Contacts and substitutions at the binding site of a ParE-like toxin

A histidine on a target helix sets the character of this site: it is aromatic, can hydrogen-bond, and may carry positive charge. It belongs to a ParE-like toxin from Prosthecobacter, the toxin half of a type II ParDE toxin-antitoxin system. The binder is a 70-residue minibinder.

Target sequence: MKVAYHAEAQNDFNEIMATLEDISEQHADQFEKEFQQELSKAQKNPFHFHRLTNSSNKRRANIKRYHHHFIYEVDEIANEIRILIIKHDRRHPSYGLNRRWPEV

Starting binder sequence: MLSQEELFERLRALLEESGEEAPPETAEEMWDDVVAAARSGEISAEEAVKRLIKLIMMYYIDEDDYRAAQ

Backbone model:
């Protein structure tokens, strides 16, 4: 499937990368690599990762070594994964859940 | 006057006093790399402290809680 990023999720990623780059360029690069690895699993099998809740259309994929995760929706009609939130695991559970994908 | 090593020890103690979840192994690796860089002279002690504070804030302090405490 294709990947699309919510504008706020792109901001999430950029902020995480900027912080990691300030600490360690090596770990910033490794974080991005591991993020892409988990994203690739979702692209191959969009239903591989668990739903946030039993009734949710949102799924969570973990970047386990860095204690971060991303939350995505599957748009089967558009054949794309829609990345909505990227956050560290300690962030408040409600962070970003009010984000809505623009309708076209 | 605090030595470089005393500053690192105080920052480490703050991290451990949080008393919550253990940090990820990658956070421990970043910590060790920053300390090693300061010890070798690759970065200043001041630069090392700035990086360690960012690391502490990323993994041990919720950003929203930090902003509320300002």
């Amino acid at each position: 499937m294709k990947v699309a990023y919510h504008a706020e999720a792109q901001n999430d990623f950029n902020e995480i990368m900027a912080t990691l780059e300030d600490i360690s360029e090596q770990h910033a690069d490794q974080f991005e690599k591991e993020f892409q690895q988990e994203l690739s699993k979702a692209q191959k099998n969009p239903f591989h990762f668990h739903r946030l809740t039993n009734s949710s259309n949102k799924r969570r994929a973990n970047i386990k070594r860095y204690h971060h995760h991303f939350i995505y929706e599957v748009d089967e009609i558009a054949n794309e994964i829609r990345i909505l939130i990227i956050k560290h695991d300690r962030r408040h559970p409600s962070y970003g859940l009010n984000r809505r994908w623009p309708e076209v | 006057m605090l030595s470089q090593e005393e500053l690192f020890e105080r920052l480490r103690a703050l991290l451990e006093e949080s008393g919550e979840e253990a940090p990820p192994e990658t956070a421990e690796e970043m910590w060790d790399d920053v300390v090693a860089a300061a010890r070798s002279g690759e970065i200043s002690a001041e630069e090392a402290v700035k990086r360690l504070i960012k690391l502490i804030m990323m993994y041990y302090i919720d950003e929203d809680d930090y902003r509320a405490a300002q």

The histidine is His27 of the target. Around it lie greasy Leu20 and Ile23, acidic Asp22, and a basic, aromatic stretch comprising Arg65, Tyr66, His67, His68, His88, Arg90, Arg91 and His92. In the starting design, binder helix 2 meets His27 through Thr26, Glu29 and Met30, while helix 3 places Lys54 against Asp22, Leu55 against Ile23, and Met58 against Thr19 and Leu20. Both the structures and the effects described here are computed predictions, judged at the binding interface; nothing has been measured. Each candidate is compared with the running best, which at first is the starting design.

1. The first candidate carries the swap D33E in binder helix 2. Asp33 only grazes the target's His27. The interaction between the target and the D33E variant is predicted to benefit, and the swap is carried forward. Glu33 now hydrogen-bonds to target Ser24. The likely reason is length: glutamate keeps the negative charge but reaches further than aspartate.

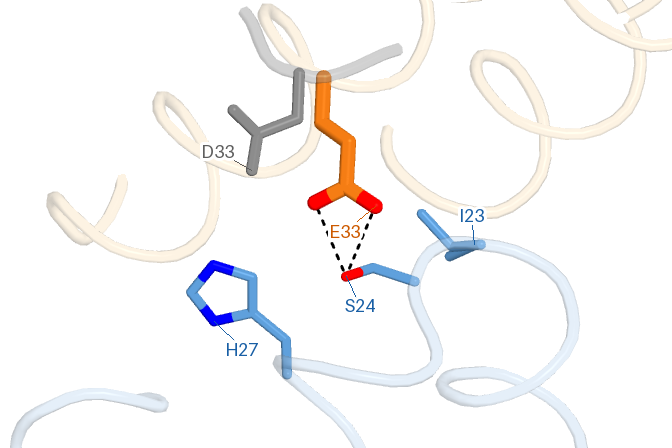
Close-up of D33E, with the old side chain in gray, the new one in orange, and target residues Ile23, Ser24 and His27 in blue. Throughout, dashed lines are the polar contacts of just the one model drawn; only those that persist from model to model count as bonds in the text.

2. The next candidate carries M58T in binder helix 3. Met58 lies against the target's Thr19, Leu20 and His68. For M58T vs. the running best, predicted binding gives the advantage to the running best, which stands. The side-chain contacts disappear, and what remains is a hydrogen bond from the backbone of Thr58 to target His88. Threonine is probably too small and too polar to replace methionine's greasy contact.

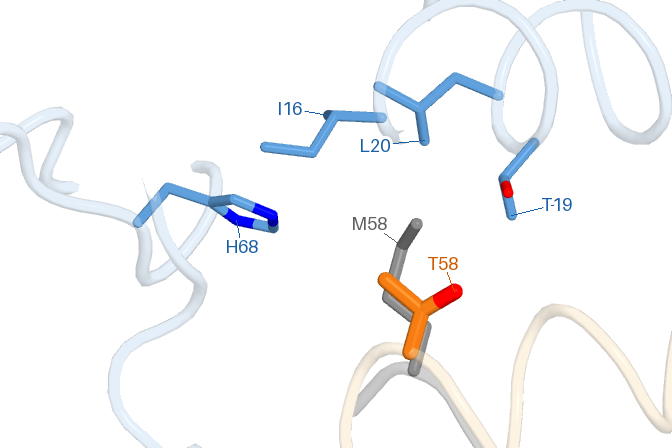
Close-up of M58T beside target residues Ile16, Thr19, Leu20 and His68.

3. This candidate combines E21L, M30K and E33L. In the binder, loop residue Glu21 forms a salt bridge with target Arg90; in helix 2, Met30 touches Leu20, Ile23, Ser24 and His27, and Glu33 hydrogen-bonds to Ser24. In the presence of the three swaps, binding to the target appears greatly diminished in the prediction, and the running best is kept. The model settles on no reliable placement, so no new contacts can be read. Losing two acids and putting a charge among greasy neighbors may all contribute, but the shares cannot be separated.

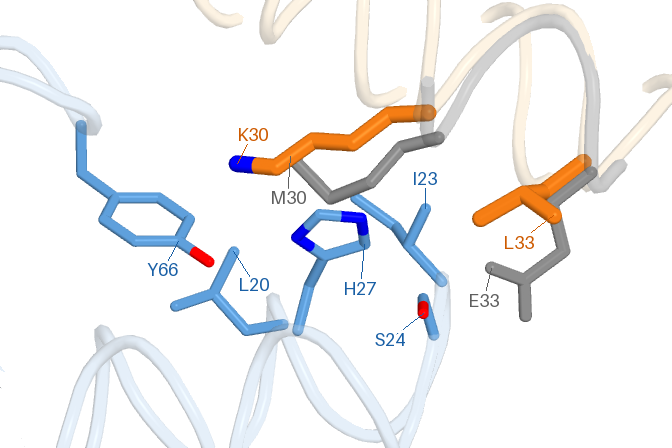
Close-up of M30K and E33L, with the variant laid onto the earlier design's pose, near target residues Leu20, Ile23, Ser24, His27 and Tyr66.

4. The swap here is T26L, in binder helix 2. Thr26 touches target His27, Arg65 and Tyr66, and its side chain hydrogen-bonds to the backbone of Arg65. For the T26L variant, the predicted affinity shows a loss, and the swap is dropped. Leu26 still meets Arg65 and Tyr66, but the hydrogen bond and the His27 contact are gone. Nearby, Glu29 lets go of His27 and Met30 of Leu20. Glu33 now hydrogen-bonds to His27, and binder Asp64 forms a salt bridge with target Arg91. Leucine has no polar side-chain group, which probably explains the lost hydrogen bond.

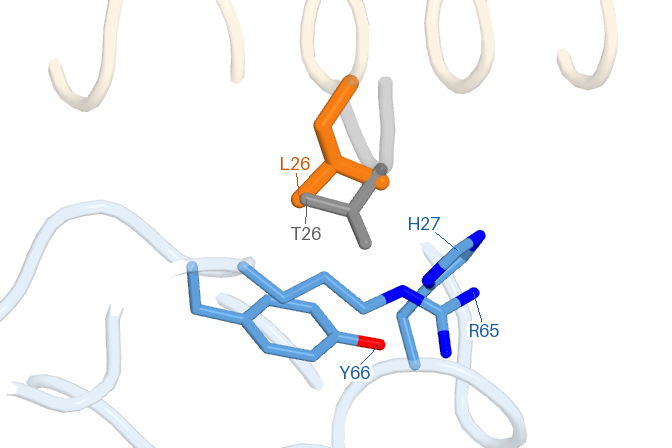
Close-up of T26L beside target residues His27, Arg65 and Tyr66.

5. The next candidate carries E63V in binder helix 4, where Glu63 has no steady contact with the target. The interaction between the target and the E63V variant is predicted to be essentially unaffected, so the running best remains. Val63 makes no steady contact either. Exchanging a charge for a greasy side chain seems to matter little here, presumably because the position lies away from the interface.

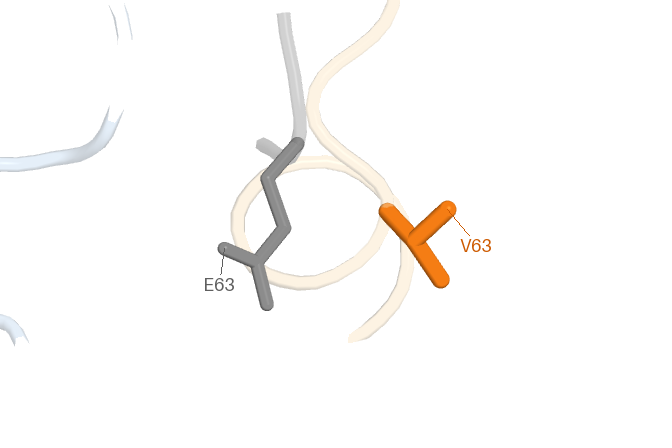
Close-up of E63V, with the old binder laid onto the new pose and no target residue near enough to be drawn.

6. Three swaps arrive together: E29Q, L55S and E63Y. In the binder, Glu29 touches and hydrogen-bonds to target His27, Leu55 rests against Ile23, and Glu63 has no steady partner. For this trio vs. the running best, predicted binding gives a large advantage to the running best, which is retained. No dependable pose emerges, so the new side chains cannot be assigned contacts. Serine is smaller and more polar than leucine, a poor match for Ile23, but that swap cannot be blamed alone.

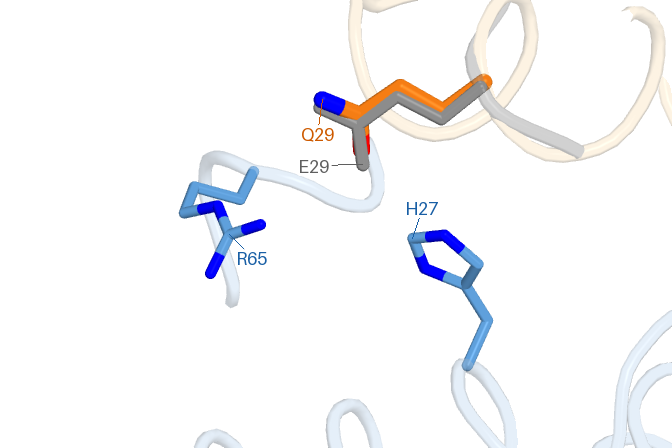
Close-up of E29Q, with the variant laid onto the earlier design's pose, near target residues His27 and Arg65.

7. This candidate carries A22G, in a binder loop. Ala22 makes only marginal contact with target His67. In the presence of A22G, binding to the target appears enhanced in the prediction, and glycine joins the running best. Gly22 has the same marginal contact with His67, so the contacts do not explain the gain. Glycine's greater backbone freedom might help the loop, but nothing here tests that.

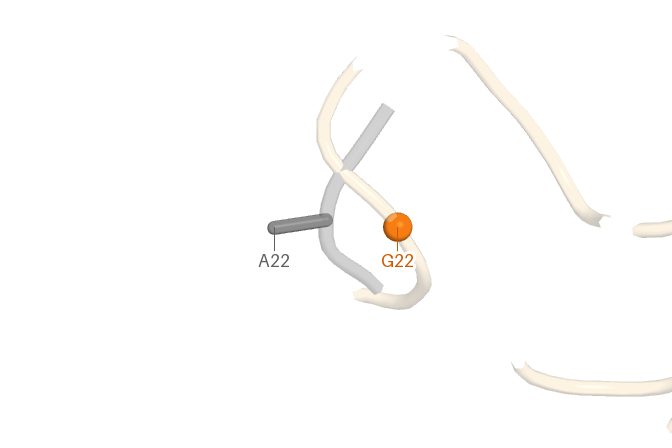
Close-up of A22G, with no target residue near enough to be drawn.

8. The swaps are V34T, I61P and D62E. Binder Val34, in helix 2, brushes target Ile23; Ile61, in helix 4, lies against Arg90; its neighbor Asp62 has no steady contact. For this variant, the predicted affinity shows a loss, and none of the three is kept. Thr34 and Pro61 preserve the earlier contacts, and Glu62 finds none. The backbone of binder Ser18 gains a hydrogen bond to Arg90, while Tyr59 loses its contact with His68. These modest changes do not clearly account for the result, nor do they show which swap matters.

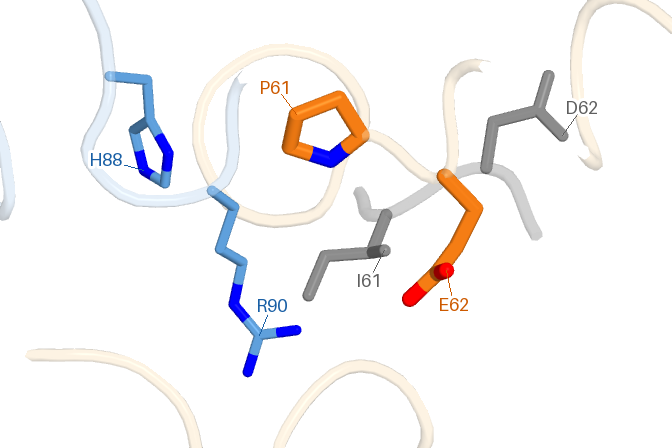
Close-up of I61P and D62E beside target residues His88 and Arg90.

9. The next candidate carries L7K in binder helix 1. Leu7 has no steady contact with the target. The interaction between the target and the L7K variant is predicted to be about as good as before, and the running best is unchanged. Lys7 also lacks a steady contact. The added positive charge probably sits too far from the target to matter much.

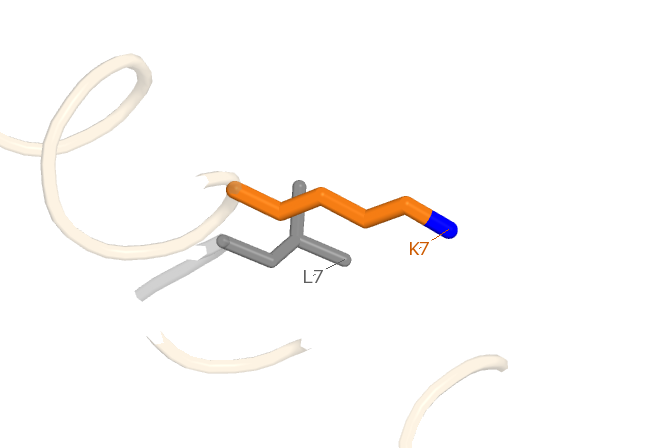
Close-up of L7K, with no target residue near enough to be drawn.

10. This candidate joins E29H, Y59F and I61M. Binder Glu29 touches and hydrogen-bonds to target His27; the Tyr59 side chain hydrogen-bonds to the backbone of Tyr66 and touches His68 and His88; Ile61 lies against Arg90. For the triple variant vs. the running best, predicted binding gives a large advantage to the running best, which stays in place. His29 and Met61 find no steady contact. Phe59 touches Tyr66, and its backbone hydrogen-bonds to His88. The backbone of Tyr60 gains a hydrogen bond to Arg90, but Thr26 loses His27, and Met30 loses Leu20 and Ser24. Removing the acid beside His27 may contribute, though the three swaps remain entangled.

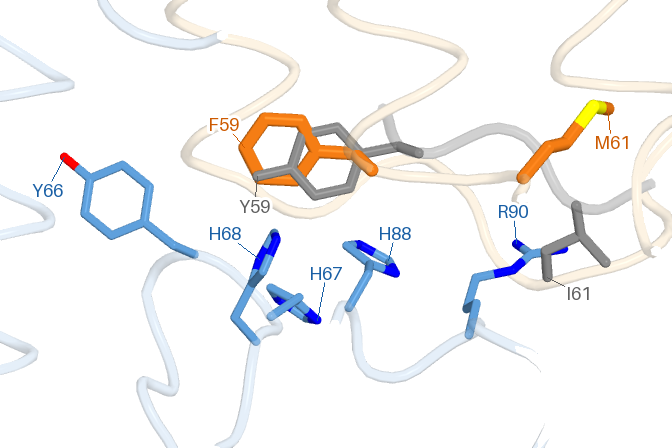
Close-up of Y59F and I61M beside target residues Tyr66, His67, His68, His88 and Arg90.

11. Here the swaps are E21R, P24E and E29Q. Binder Glu21 lies at the margin of contact with target Arg90, Pro24 rests against His67, and Glu29 holds His27 by contact and hydrogen bond. In the presence of these swaps, binding to the target appears strongly diminished in the prediction, and the running best is kept. The binder shifts in its pose. Arg21 now lies against Arg90, Glu24 keeps His67 and forms a salt bridge with Arg90, and Gln29 scarcely meets His27. Glu33 exchanges its hydrogen bond to Ser24 for one to His27; Thr26 loses His27, and Met30 loses Ser24. Repulsion between Arg21 and Arg90 is a plausible cost, but not an isolated one.

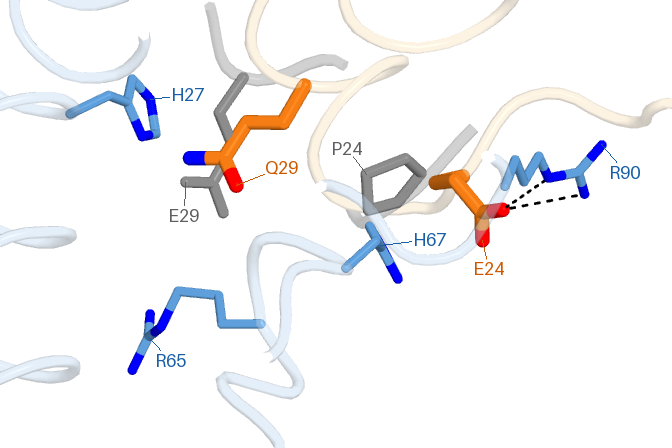
Close-up of P24E and E29Q beside target residues His27, Arg65, His67 and Arg90.

12. This candidate carries Q4M, G22A and M58I. Binder Gln4, in helix 1, has no steady contact; Gly22 only skims target His67; Met58 lies against Thr19, Leu20 and His68. For this variant, the predicted affinity shows a loss, and the swaps are dropped. Met4 and Ala22 have no steady contact. Ile58 retains Thr19 alone, with a backbone hydrogen bond to His88, and Ile61 loses Arg90. The reduced greasy contact at position 58 may matter, but restoring alanine at position 22 could also contribute.

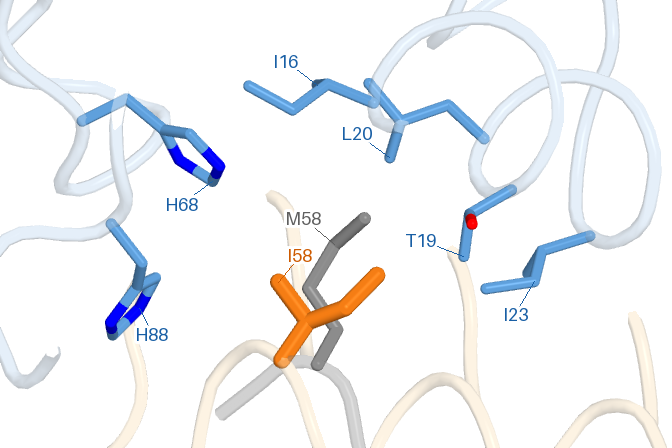
Close-up of M58I beside target residues Ile16, Thr19, Leu20, Ile23, His68 and His88.

13. The swaps are E17R, Y59M and I61P. Binder Glu17, in a loop, has no steady contact. Tyr59 hydrogen-bonds through its side chain to the backbone of target Tyr66 and touches His68 and His88, while Ile61 lies against Arg90. The interaction between the target and this triple variant is predicted to benefit, and all three swaps enter the running best. Arg17 remains without a steady contact. The backbone of Met59 hydrogen-bonds to Arg90, and Pro61 touches His88, Arg90 and Arg91. Tyr60 now meets Arg90, and Asp62 forms a salt bridge with Arg91. This broader contact with the basic patch may explain the gain, but no single swap can be credited.

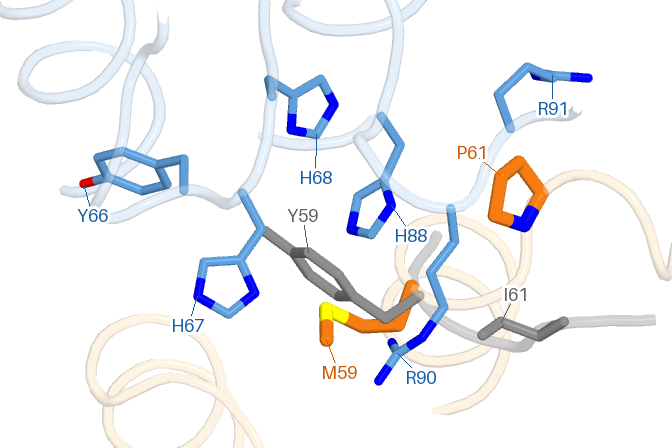
Close-up of Y59M and I61P beside target residues Tyr66, His67, His68, His88, Arg90 and Arg91.

14. This candidate combines E29L, R51Y and L55I. Binder Glu29 touches and hydrogen-bonds to target His27; Arg51, in helix 3, hydrogen-bonds through its side chain to the backbone of Asp22 and touches Ile23; Leu55 also meets Ile23. For the trio vs. the running best, predicted binding gives a large advantage to the running best, which is retained. Leu29 still touches His27, Tyr51 touches Asp22 and Ile23, and Ile55 keeps Ile23. Glu33 moves its hydrogen bond from Ser24 to His27, while Thr26 loses His27 and Met58 loses His68. Leucine cannot supply glutamate's charge or hydrogen bond, a likely but unisolated part of the loss.

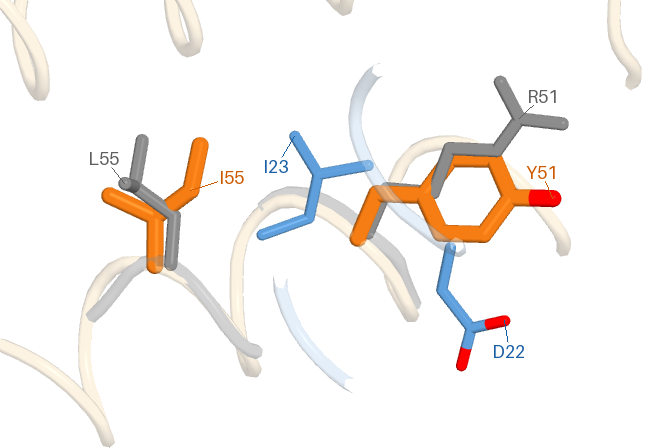
Close-up of R51Y and L55I beside target residues Asp22 and Ile23.

15. The swap is M58L, in binder helix 3, where Met58 touches target Thr19, Leu20 and His68. In the presence of M58L, binding to the target appears roughly unaffected in the prediction, and the running best keeps its methionine. Leu58 touches the same three residues. Leucine is also large and greasy, which probably lets it stand in for methionine.

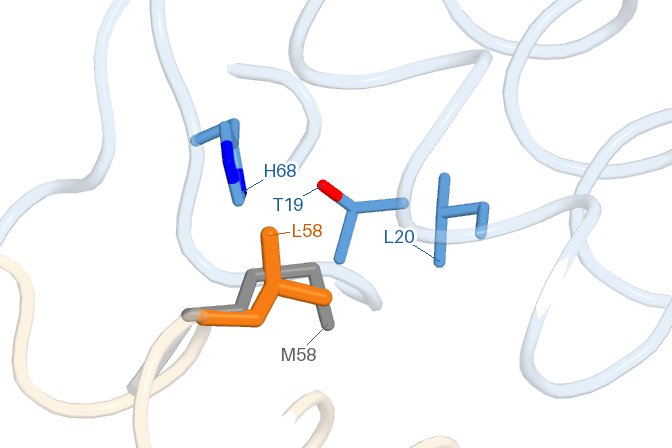
Close-up of M58L beside target residues Thr19, Leu20 and His68.

16. This candidate carries Y60N, in a binder loop. Tyr60 lies against target Arg90. For the Y60N variant, the predicted affinity shows near parity, and the swap is not adopted. Asn60 hydrogen-bonds to Arg90 instead. Elsewhere, Lys54 loses its contact with Asp22, and Asp62 loses both its contact and its salt bridge with Arg91. The new polar contact may offset some of what is lost.

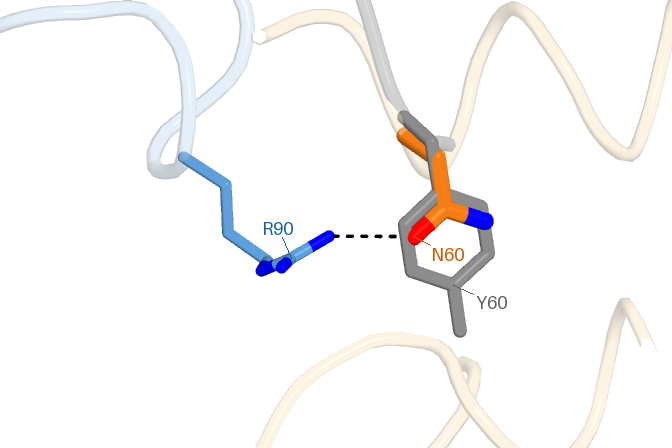
Close-up of Y60N beside target residue Arg90.

17. The swap here is E20D, in a binder loop where Glu20 has no steady contact with the target. The interaction between the target and the E20D variant is predicted to be little changed, so the running best stands. Asp20 has no steady contact either. Asp62 again loses Arg91, including the salt bridge, yet the prediction hardly moves; the contacts do not explain why.

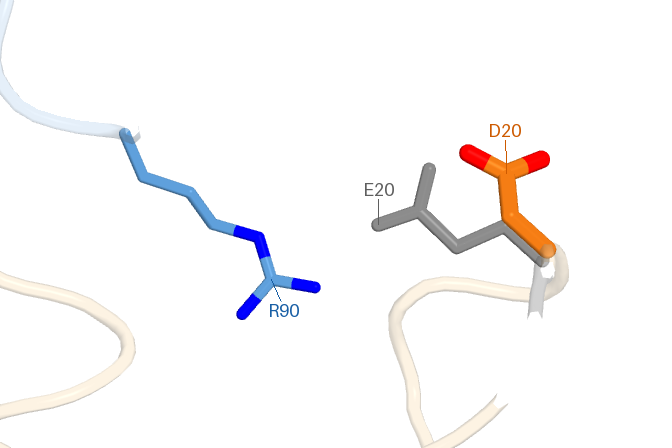
Close-up of E20D beside target residue Arg90.

The overall best is therefore the candidate from paragraph 13, which differs from the starting design by E17R, A22G, D33E, Y59M and I61P. It is predicted to bind far better than the start, with a confidently modelled interface.

Final binder sequence: MLSQEELFERLRALLERSGEEGPPETAEEMWDEVVAAARSGEISAEEAVKRLIKLIMMMYPDEDDYRAAQ

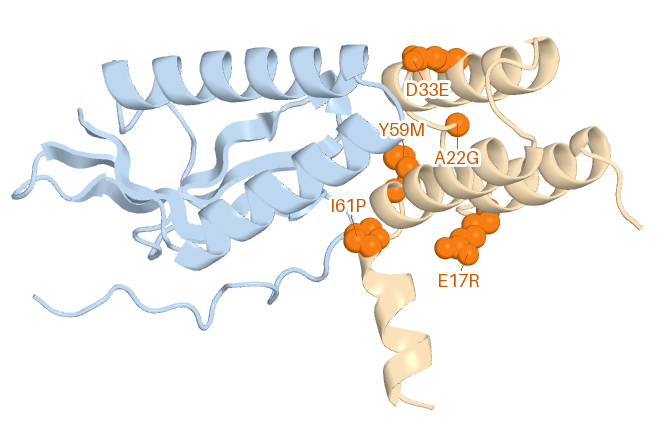
The whole final complex, with the target in pale blue, the binder in pale orange, and the side chains that differ from the start as orange spheres.

What this target wants from a binder, as far as the predictions show, is a greasy core framed by well-placed polar groups. Position 58 needs a large, greasy side chain against target Thr19, Leu20 and His68: methionine and leucine serve about equally, threonine is worse, and isoleucine appears only in a losing combination. Leu55 and Met30 supply similar greasy contact around Ile23, though their replacements were never tested alone.

Around His27 and Ser24, the predictions favor acids of the right length. Glutamate at position 33 outperforms aspartate. Glutamate at position 29 is worth keeping, since glutamine, histidine and leucine there all occur in much weaker candidates, though always with other swaps. Thr26 should stay small and able to hydrogen-bond to the backbone of Arg65; leucine costs predicted affinity. Lys54, never varied, pairs with Asp22 by opposite charge.

Near Arg90 and Arg91, it is prudent to avoid adding positive charge at position 21, although that evidence comes from a combination. Pro61 belongs to both a losing and a winning set, so its value seems to depend on its companions. The Asp62 salt bridge with Arg91 looks attractive but is twice lost at little predicted cost. Glycine at position 22 is favored over alanine for reasons the contacts do not reveal, while positions 7, 20 and 63 tolerate the single swaps tried and offer little obvious leverage.